# Shaping a nanobody against FliJ

A helical surface that mixes charged and nonpolar side chains poses a chemical problem: a binder must cover the nonpolar patches while finding partners for the polar groups it buries. Here the surface belongs to the flagellar protein FliJ from Micrococcales, and the binder is a nanobody. All structures and binding outcomes below come from computation, not experiment.

Target sequence: MNRQFSLAGLLRLRQIQQDQAASGLARARSRSSSVRARESSARRQLAATDGDIDSTASLRAVAAARSASHSMLADLQGLARLAETDEAAAREEFIAARTRSTGLEKLQARHHAEVSTADLRAEQSTLDEISSTSWHRDDQQVRP

Starting nanobody: EVQLVESGGGLVQAGGSLRLSCVASGIGSNIDRAAWYRQPPGNERDWVATINAYFTAYADSVKGRFTVSRDNAKNTLYLQMNSLEPEDTATYYCWDFNSQIWGQGTLVTVSS

Co-folded model of the target and the binder:
Amino acid sequence: MNRQFSLAGLLRLRQIQQDQAASGLARARSRSSSVRARESSARRQLAATDGDIDSTASLRAVAAARSASHSMLADLQGLARLAETDEAAAREEFIAARTRSTGLEKLQARHHAEVSTADLRAEQSTLDEISSTSWHRDDQQVRP
Amino acid sequence: EVQLVESGGGLVQAGGSLRLSCVASGIGSNIDRAAWYRQPPGNERDWVATINAYFTAYADSVKGRFTVSRDNAKNTLYLQMNSLEPEDTATYYCWDFNSQIWGQGTLVTVSS
């Protein structure tokens, strides 16, 4: 029984790959949060453009500003959907990487348990052999 | 047990610099896969930077201004923060991937 976990190097590599996927997910979440904040700000700004107008030129300026604000909000809503899609993809990559690492961690735990069981069995066999040897020596004294 | 202690936070004016430290201690404390996070007041904890033996990575909002590094001899993780902005105001935490432990946090306040 090899007392060292033979896949220790692979486990470390999988953990680094998990860290890389975690960073990708963290970046995707940051981008989603940023876009949602910009969208919320744009909504508040559009809601605030309902001011009083005192001329035809002012009315045209207000209408143009509202049209630009609606266009910007629509653009941000599209960016939010793309960011959510990217976040979902990054999440799936992270879950896969974590699953690969977790699988190797379970194998490492199983290996440790097997080593412990083998040590206990070897100790018991040694004790049985000692007891059996002592009994056979006593029996030899009685024979012939 | 692994413990992480952040320090170096404080009050700084916009445009200024701070260097945060995260010292790891305890049995098996090897801070070689680690990250910095920050929690702005009233907000959730956001990722800032990650470092391990193969790469560093930064959030878009700090790239070019912040540098993560480590000193293996001192078992210490650093975050050098330059060109600080009021939006950088947060409690900064270190995270150790090996032990899955957070530090207690150090507060950074950037005034305009």
């Amino acid at each position: 029984m090899n007392r060292q976990f033979s896949l220790a190097g692979l486990l470390r590599l999988r953990q680094i790959q998990q860290d890389q996927a975690a960073s990708g997910l963290a970046r995707a979440r940051s981008r989603s949060s940023s876009v949602r904040a910009r969208e919320s700000s744009a909504r508040r700004q559009l809601a605030a453009t309902d001011g009083d107008i005192d001329s035809t030129a002012s009315l045209r300026a207000v209408a143009a500003a509202r049209s630009a604000s609606h266009s910007m909000l629509a653009d941000l809503q599209g960016l939010a959907r793309l960011a959510e899609t990217d976040e979902a993809a990054a999440r799936e990559e992270f879950i896969a990487a974590r699953t690969r690492s977790t699988g190797l961690e379970k194998l490492q735990a199983r290996h440790h348990a097997e080593v412990s069981t083998a040590d206990l069995r070897a100790e018991q066999s040694t004790l049985d052999e000692i007891s059996s040897t002592s009994w056979h020596r006593d029996d030899q004294q009685v024979r012939p | 047990e692994v413990q992480l202690v952040e320090s170096g936070g404080g009050l700084v004016q916009a445009g200024g610099s701070l260097r945060l430290s995260c010292v790891a201690s305890g049995i098996g404390s090897n801070i070689d896969r680690a990250a910095w996070y920050r929690q702005p007041p009233g907000n959730e904890r956001d990722w800032v930077a990650t470092i391990n033996a193969y790469f560093t990575a930064y959030a878009d909002s700090v790239k070019g201004r912040f540098t993560v590094s480590r000193d293996n001899a001192k078992n210490t993780l650093y975050l050098q923060m330059n060109s600080l902005e009021p939006e950088d105001t947060a409690t900064y935490y270190c995270w150790d991937f090996n032990s899955q432990i957070w530090g207690q946090g150090t507060l950074v306040t950037v005034s305009s």

Numbering runs sequentially along each chain and follows no antibody scheme. Initially, the binder's Asp32, Arg33 and Asp60 form salt bridges with the target's Arg12, Asp19 and Arg31, respectively, while CDR2 covers target Ile16. Each trial makes replacements in the incumbent, the best design so far.

## 1. Position 55

With histidine in place of Phe55 in CDR2, the variant is predicted to perform far worse than the incumbent. Phenylalanine rests against the target's Asp19 and Gln20, whereas the variant cannot be placed reliably. A smaller, more polar ring may supply too little contact in this setting. The starting design stays.

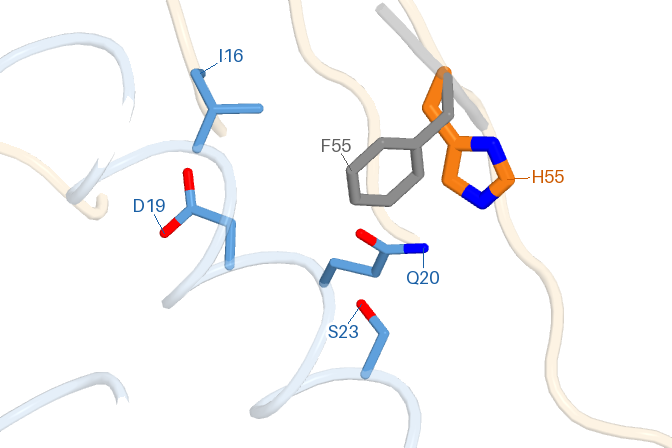
Histidine (orange) in place of Phe55 (gray), laid onto the earlier pose beside target Ile16, Asp19, Gln20 and Ser23 (blue). These views use one predicted model apiece and draw its polar contacts as dashes; the discussion ignores those that don't recur across predictions.

## 2. Position 52

Glycine in place of Asn52, also in CDR2, is predicted to strengthen binding. Asparagine lies against target Ile16; glycine only grazes Asp19, and the pose shifts. The salt bridges to target Arg12 and Arg31 disappear, as does binder Arg33's contact with Gln15. In exchange, Arg33 meets Gln18, and the binder's Ala53 and Trp47 gain backbone hydrogen bonds to Asp19 and Ser30. Removing the side chain plausibly lets the loop settle against the helix. This variant becomes the incumbent.

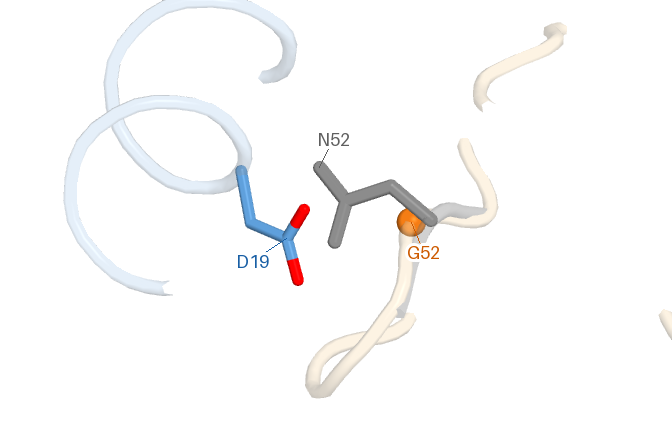
Glycine in place of Asn52 near target Asp19, with the old binder laid onto the new pose.

## 3. Positions 55 and 98

With histidine in place of Phe55 and proline in place of Asn98 in CDR3, the complex shows improved predicted binding. Histidine keeps the backbone hydrogen bond and contact with target Asp19, and trades Gln20 for Ile16. Proline gives up asparagine's hydrogen bonds to target Arg98 and leans on it instead. Binder Asp32 gains a salt bridge with that arginine, while binder Arg33 reaches Ala22 but also approaches the arginine's like charge.

Both replacements carry forward, and neither can take sole credit. The histidine that fares badly in trial 1 is accommodated alongside Gly52 and Pro98, so context evidently matters.

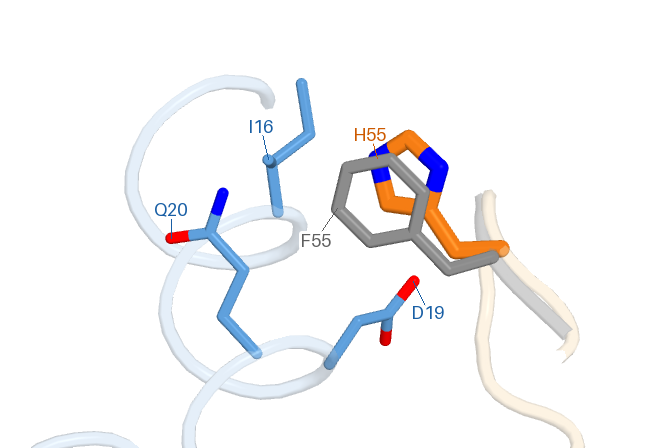
Histidine in place of Phe55, with target Ile16, Asp19 and Gln20.

## 4. Positions 54 and 97

The binder carrying arginine in place of Tyr54 and tyrosine in place of Phe97 compares very unfavorably with the incumbent in computed binding, and has no dependable pose. In the incumbent, Tyr54 in CDR2 covers target Arg12, Gln15 and Ile16, and Phe97 in CDR3 sits against Ala22, Leu25, Ala26 and Phe94. Arginine might repel Arg12, or the added hydroxyl might disturb that nonpolar patch.

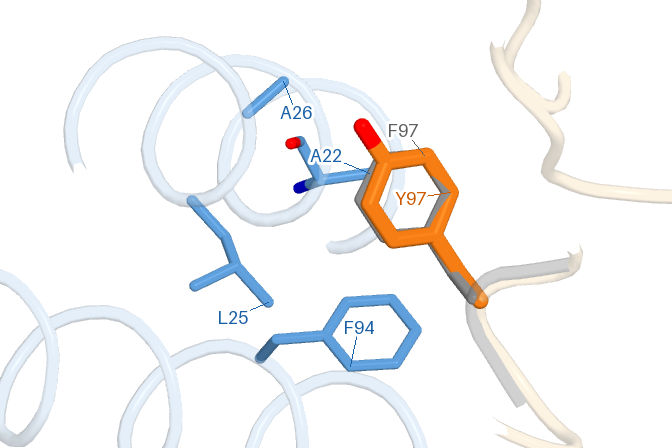
Tyrosine in place of Phe97, laid onto the earlier pose beside target Ala22, Leu25, Ala26 and Phe94.

## 5. Positions 53 and 55

Predicted affinity with arginine in place of Ala53 and phenylalanine in place of His55 stands far below the incumbent's. Both original CDR2 residues make backbone hydrogen bonds to target Asp19, and no credible complex emerges without them. Arginine may crowd this close approach, although the two effects cannot be separated.

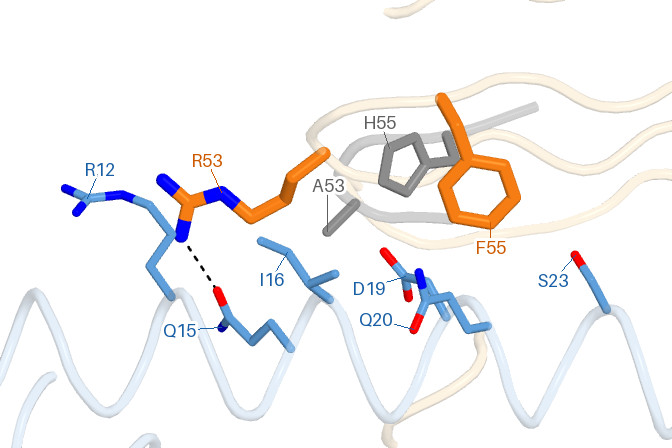
Arginine in place of Ala53 and phenylalanine in place of His55, near target Arg12, Gln15, Ile16 and Asp19.

## 6. Position 97

The predicted affinity conferred by leucine in place of Phe97 exceeds the incumbent's. Leucine retains target Ala22, Leu25 and Phe94 but releases Ala26. The binder's Tyr37 now meets Ala26, its Thr50 meets Ser23, and its Trp95 meets Leu25. A smaller hydrophobic side chain apparently lets these neighbors close in. Leu97 joins the incumbent.

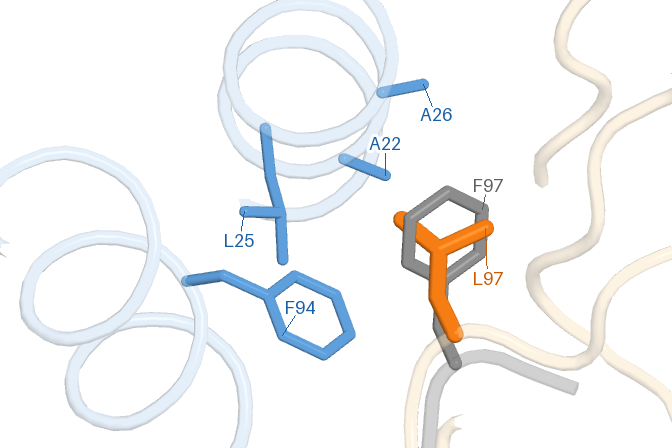
Leucine in place of Phe97, with target Ala22, Leu25, Ala26 and Phe94.

## 7. Positions 33 and 97

With glycine in place of Arg33 and tyrosine in place of Leu97, the variant is predicted to perform far worse, and its placement is uncertain. Arg33, in CDR1, hydrogen-bonds to target Gln15, pairs with Asp19, and lies along Gln18, Ala22 and Phe94. Glycine removes that side chain, while tyrosine brings bulk and polarity to leucine's nonpolar patch. Either could be responsible.

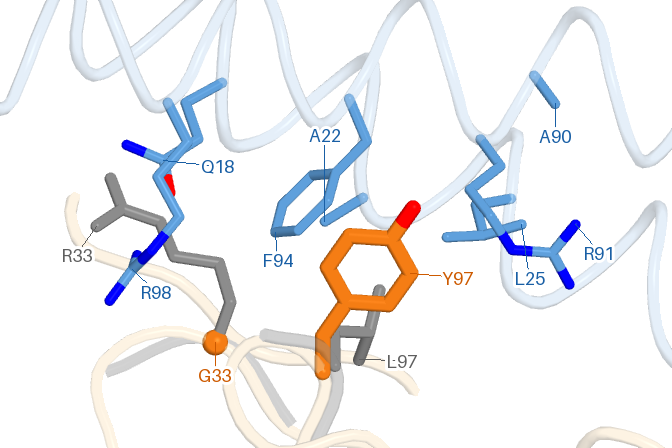
Glycine in place of Arg33 and tyrosine in place of Leu97, laid onto the earlier pose near target Gln18, Ala22, Leu25 and Phe94.

## 8. Positions 33 and 54

Serine in place of Arg33, together with asparagine in place of Tyr54, is predicted to weaken binding. Serine hydrogen-bonds to target Gln18 and touches Phe94, but the Asp19 salt bridge is gone. Asparagine hydrogen-bonds to Gln15 and keeps the backbone bond to Asp19, yet loses tyrosine's coverage of Arg12, Gln15 and Ile16. Elsewhere, binder His55 gains a hydrogen bond to Asp19 and Trp95 leaves Ala26. The new hydrogen bonds seem not to repay the lost charge pairing and surface.

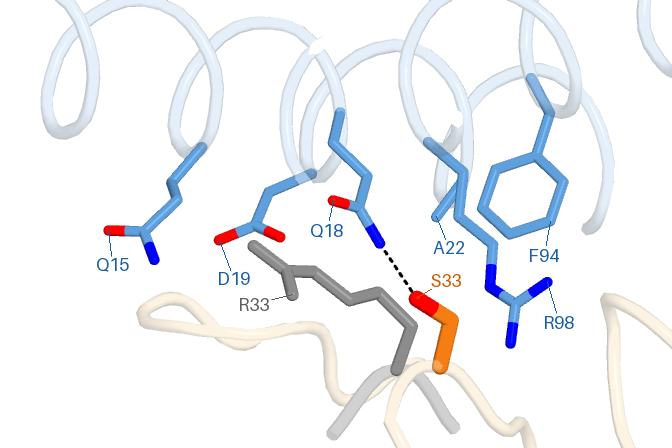
Serine in place of Arg33, with target Gln15, Gln18, Asp19 and Phe94.

## 9. Positions 52 and 55

With serine in place of Gly52 and phenylalanine in place of His55, predicted binding is severely impaired, and no trustworthy pose is found. In the incumbent, glycine skims target Asp19 and histidine touches Ile16. Since phenylalanine is compatible with Gly52 in trial 2, crowding by serine is a reasonable suspect, but neither replacement is isolated here.

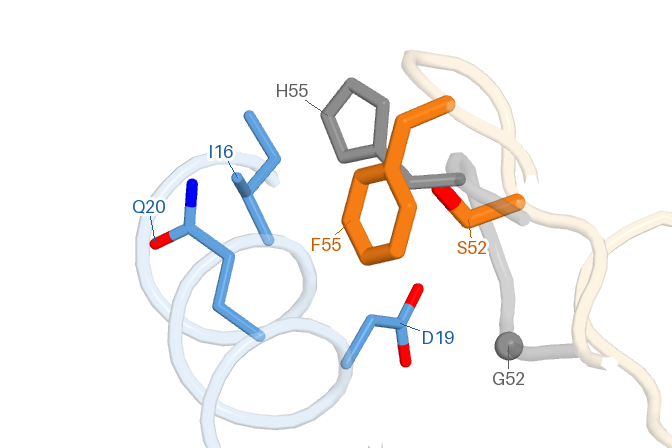
Serine in place of Gly52 and phenylalanine in place of His55, with target Ile16, Asp19 and Gln20.

## 10. Position 50

Computationally, the binder with glutamate in place of Thr50 binds far less favorably than the incumbent. This CDR2 threonine fits against the target's small Ala22 and Ser23. Glutamate yields no reliable complex, perhaps because it forces a longer, charged side chain into a tight space near Asp19.

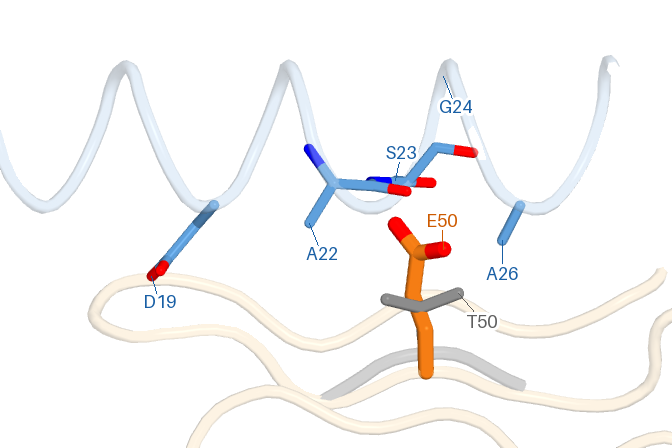
Glutamate in place of Thr50, laid onto the earlier pose beside target Asp19, Ala22 and Ser23.

## 11. Position 50

Predicted affinity with isoleucine in place of Thr50 stands below the incumbent's. Isoleucine keeps the contacts with target Ala22 and Ser23, and binder Asp46 gains a hydrogen bond to Ser30, but binder Leu97 loses Leu25. Even modest extra bulk may disturb the neighboring fit.

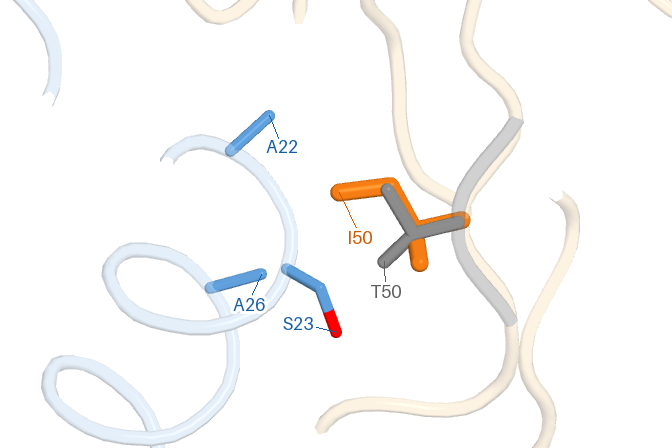
Isoleucine in place of Thr50, with target Ala22, Ser23 and Ala26.

## 12. Positions 50 and 57

The predicted affinity conferred by histidine in place of Thr50 and glutamine in place of Ala57 trails the incumbent's by a wide margin, with no convincing pose. Both CDR2 positions face target Ser23, the alanine only marginally, and both replacements are larger. Crowding would agree with the other results at position 50, though glutamine may contribute.

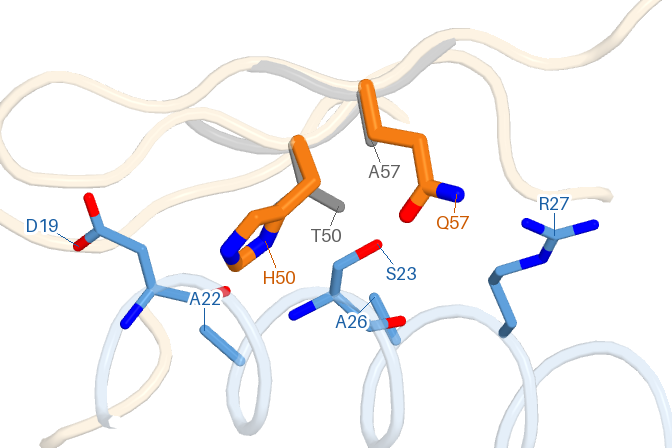
Histidine in place of Thr50 and glutamine in place of Ala57, laid onto the earlier pose near target Ala22, Ser23 and Arg27.

## 13. Position 100

With glutamate in place of Gln100 in CDR3, the variant is predicted to perform on par with the incumbent. Glutamine brushes target Arg29 and Arg91; glutamate lies against Arg91 and forms a salt bridge with it. The pairing may merely offset the cost of shedding water from the charges. Gln100 stays.

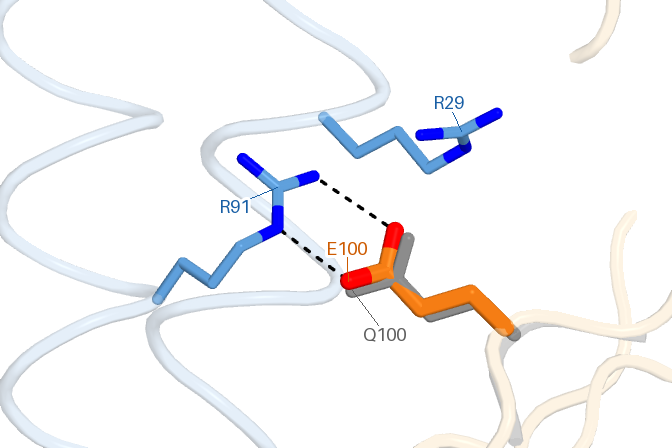
Glutamate in place of Gln100, with target Arg29 and Arg91.

## 14. Position 52

Proline in place of Gly52 is predicted to weaken binding. It makes fuller contact with target Asp19 than glycine does, but binder Trp95 loses Ala26. As with asparagine, a side chain here may hinder the binder's seating, and proline also restricts the backbone.

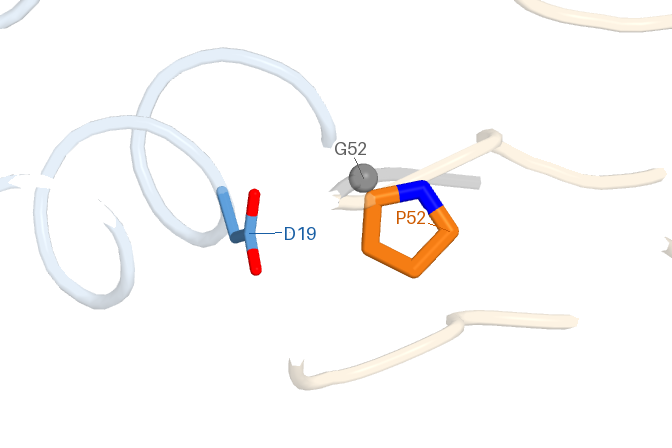
Proline in place of Gly52, with target Asp19.

## 15. Position 55

With arginine in place of His55, the complex shows greatly impaired predicted binding. Histidine touches target Ile16 and makes a backbone hydrogen bond to Asp19. Although that aspartate offers an opposite charge, the variant cannot be positioned with confidence. A long, flexible side chain may suit this spot less well than a compact ring.

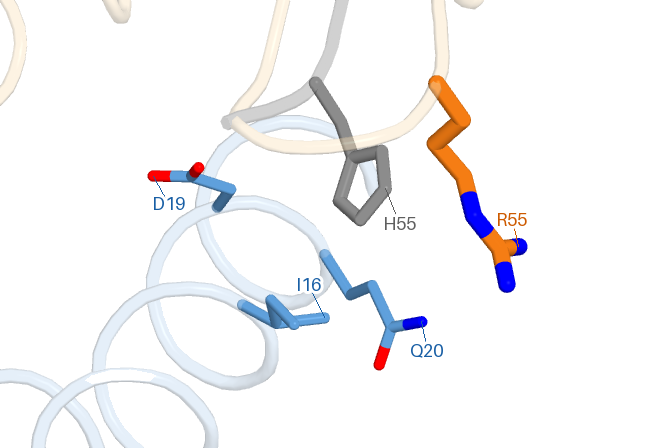
Arginine in place of His55, with target Ile16, Asp19 and Gln20.

## 16. Position 33

The binder carrying glutamine in place of Arg33 compares very poorly with the incumbent in computed binding. Glutamine still touches target Gln18 and Phe94, but loses Gln15 and Ala22, and the Asp19 salt bridge becomes a hydrogen bond. Arginine's reach and charge appear to outweigh any repulsion from target Arg98. The contacts do not explain why this loss exceeds that in trial 8.

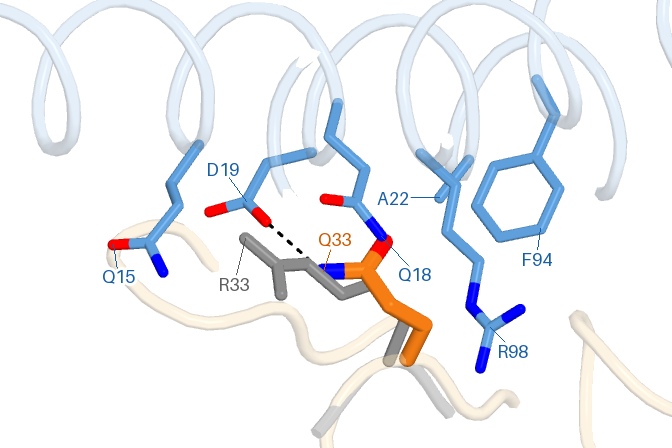
Glutamine in place of Arg33, with target Gln15, Gln18, Asp19 and Arg98.

## 17. Position 97

Predicted affinity with tryptophan in place of Leu97 stands far below the incumbent's, and no reliable pose remains. The space leucine fills among target Ala22, Leu25 and Phe94 probably cannot hold an indole ring, consistent with leucine's advantage over phenylalanine.

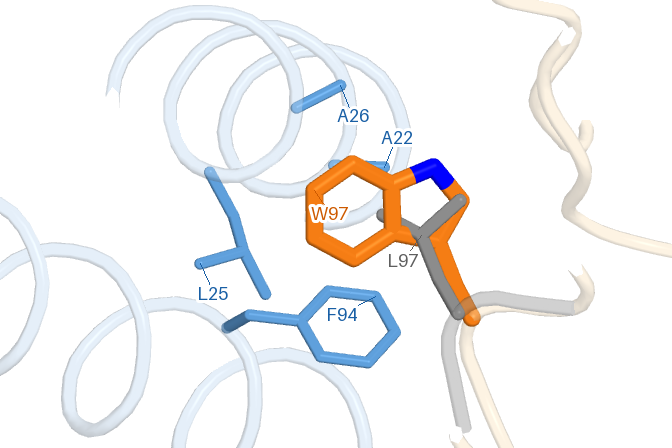
Tryptophan in place of Leu97, laid onto the earlier pose beside target Ala22, Leu25, Ala26 and Phe94.

## What the target favors

The best design is that of trial 6, carrying Gly52, His55, Leu97 and Pro98. It is predicted to bind far better than the starting nanobody, through a confidently modelled interface.

Final nanobody: EVQLVESGGGLVQAGGSLRLSCVASGIGSNIDRAAWYRQPPGNERDWVATIGAYHTAYADSVKGRFTVSRDNAKNTLYLQMNSLEPEDTATYYCWDLPSQIWGQGTLVTVSS

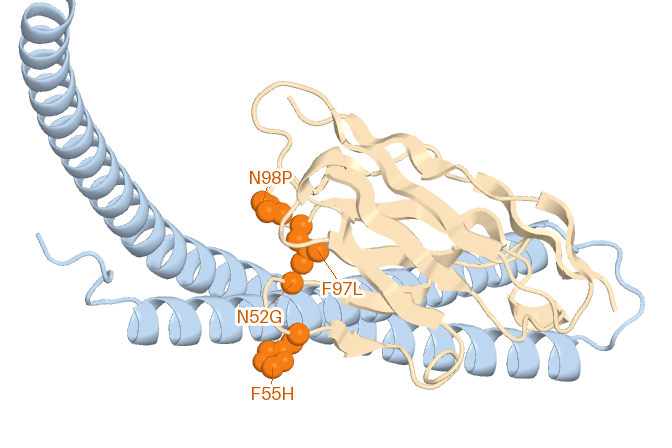
The final complex, with the target pale blue, the binder pale orange and side chains that differ from the start as orange spheres.

The predictions favor a binder that closely surrounds target Asp19, with arginine at position 33 supplying a salt bridge and positions 53 to 55 supplying backbone hydrogen bonds. Glycine at 52 appears to permit this approach. Tyr54 and His55 cover target Ile16, although histidine's suitability depends on context.

The target's Ala22, Leu25 and Phe94 favor a medium-sized hydrophobic residue at 97, and its Ala22 and Ser23 favor the small threonine at 50. The binder's Asp32 and Pro98 engage target Arg98, while Tyr37, Trp47 and Trp95 surround Ala26; none of these is tested alone.

The predictions argue against shortening and neutralizing Arg33, adding bulk at 50, 52 or 97, and introducing charge at 50 or 55. Even a new salt bridge to target Arg91 brings no predicted gain, which suggests that close fit counts for more here than extra charge pairs.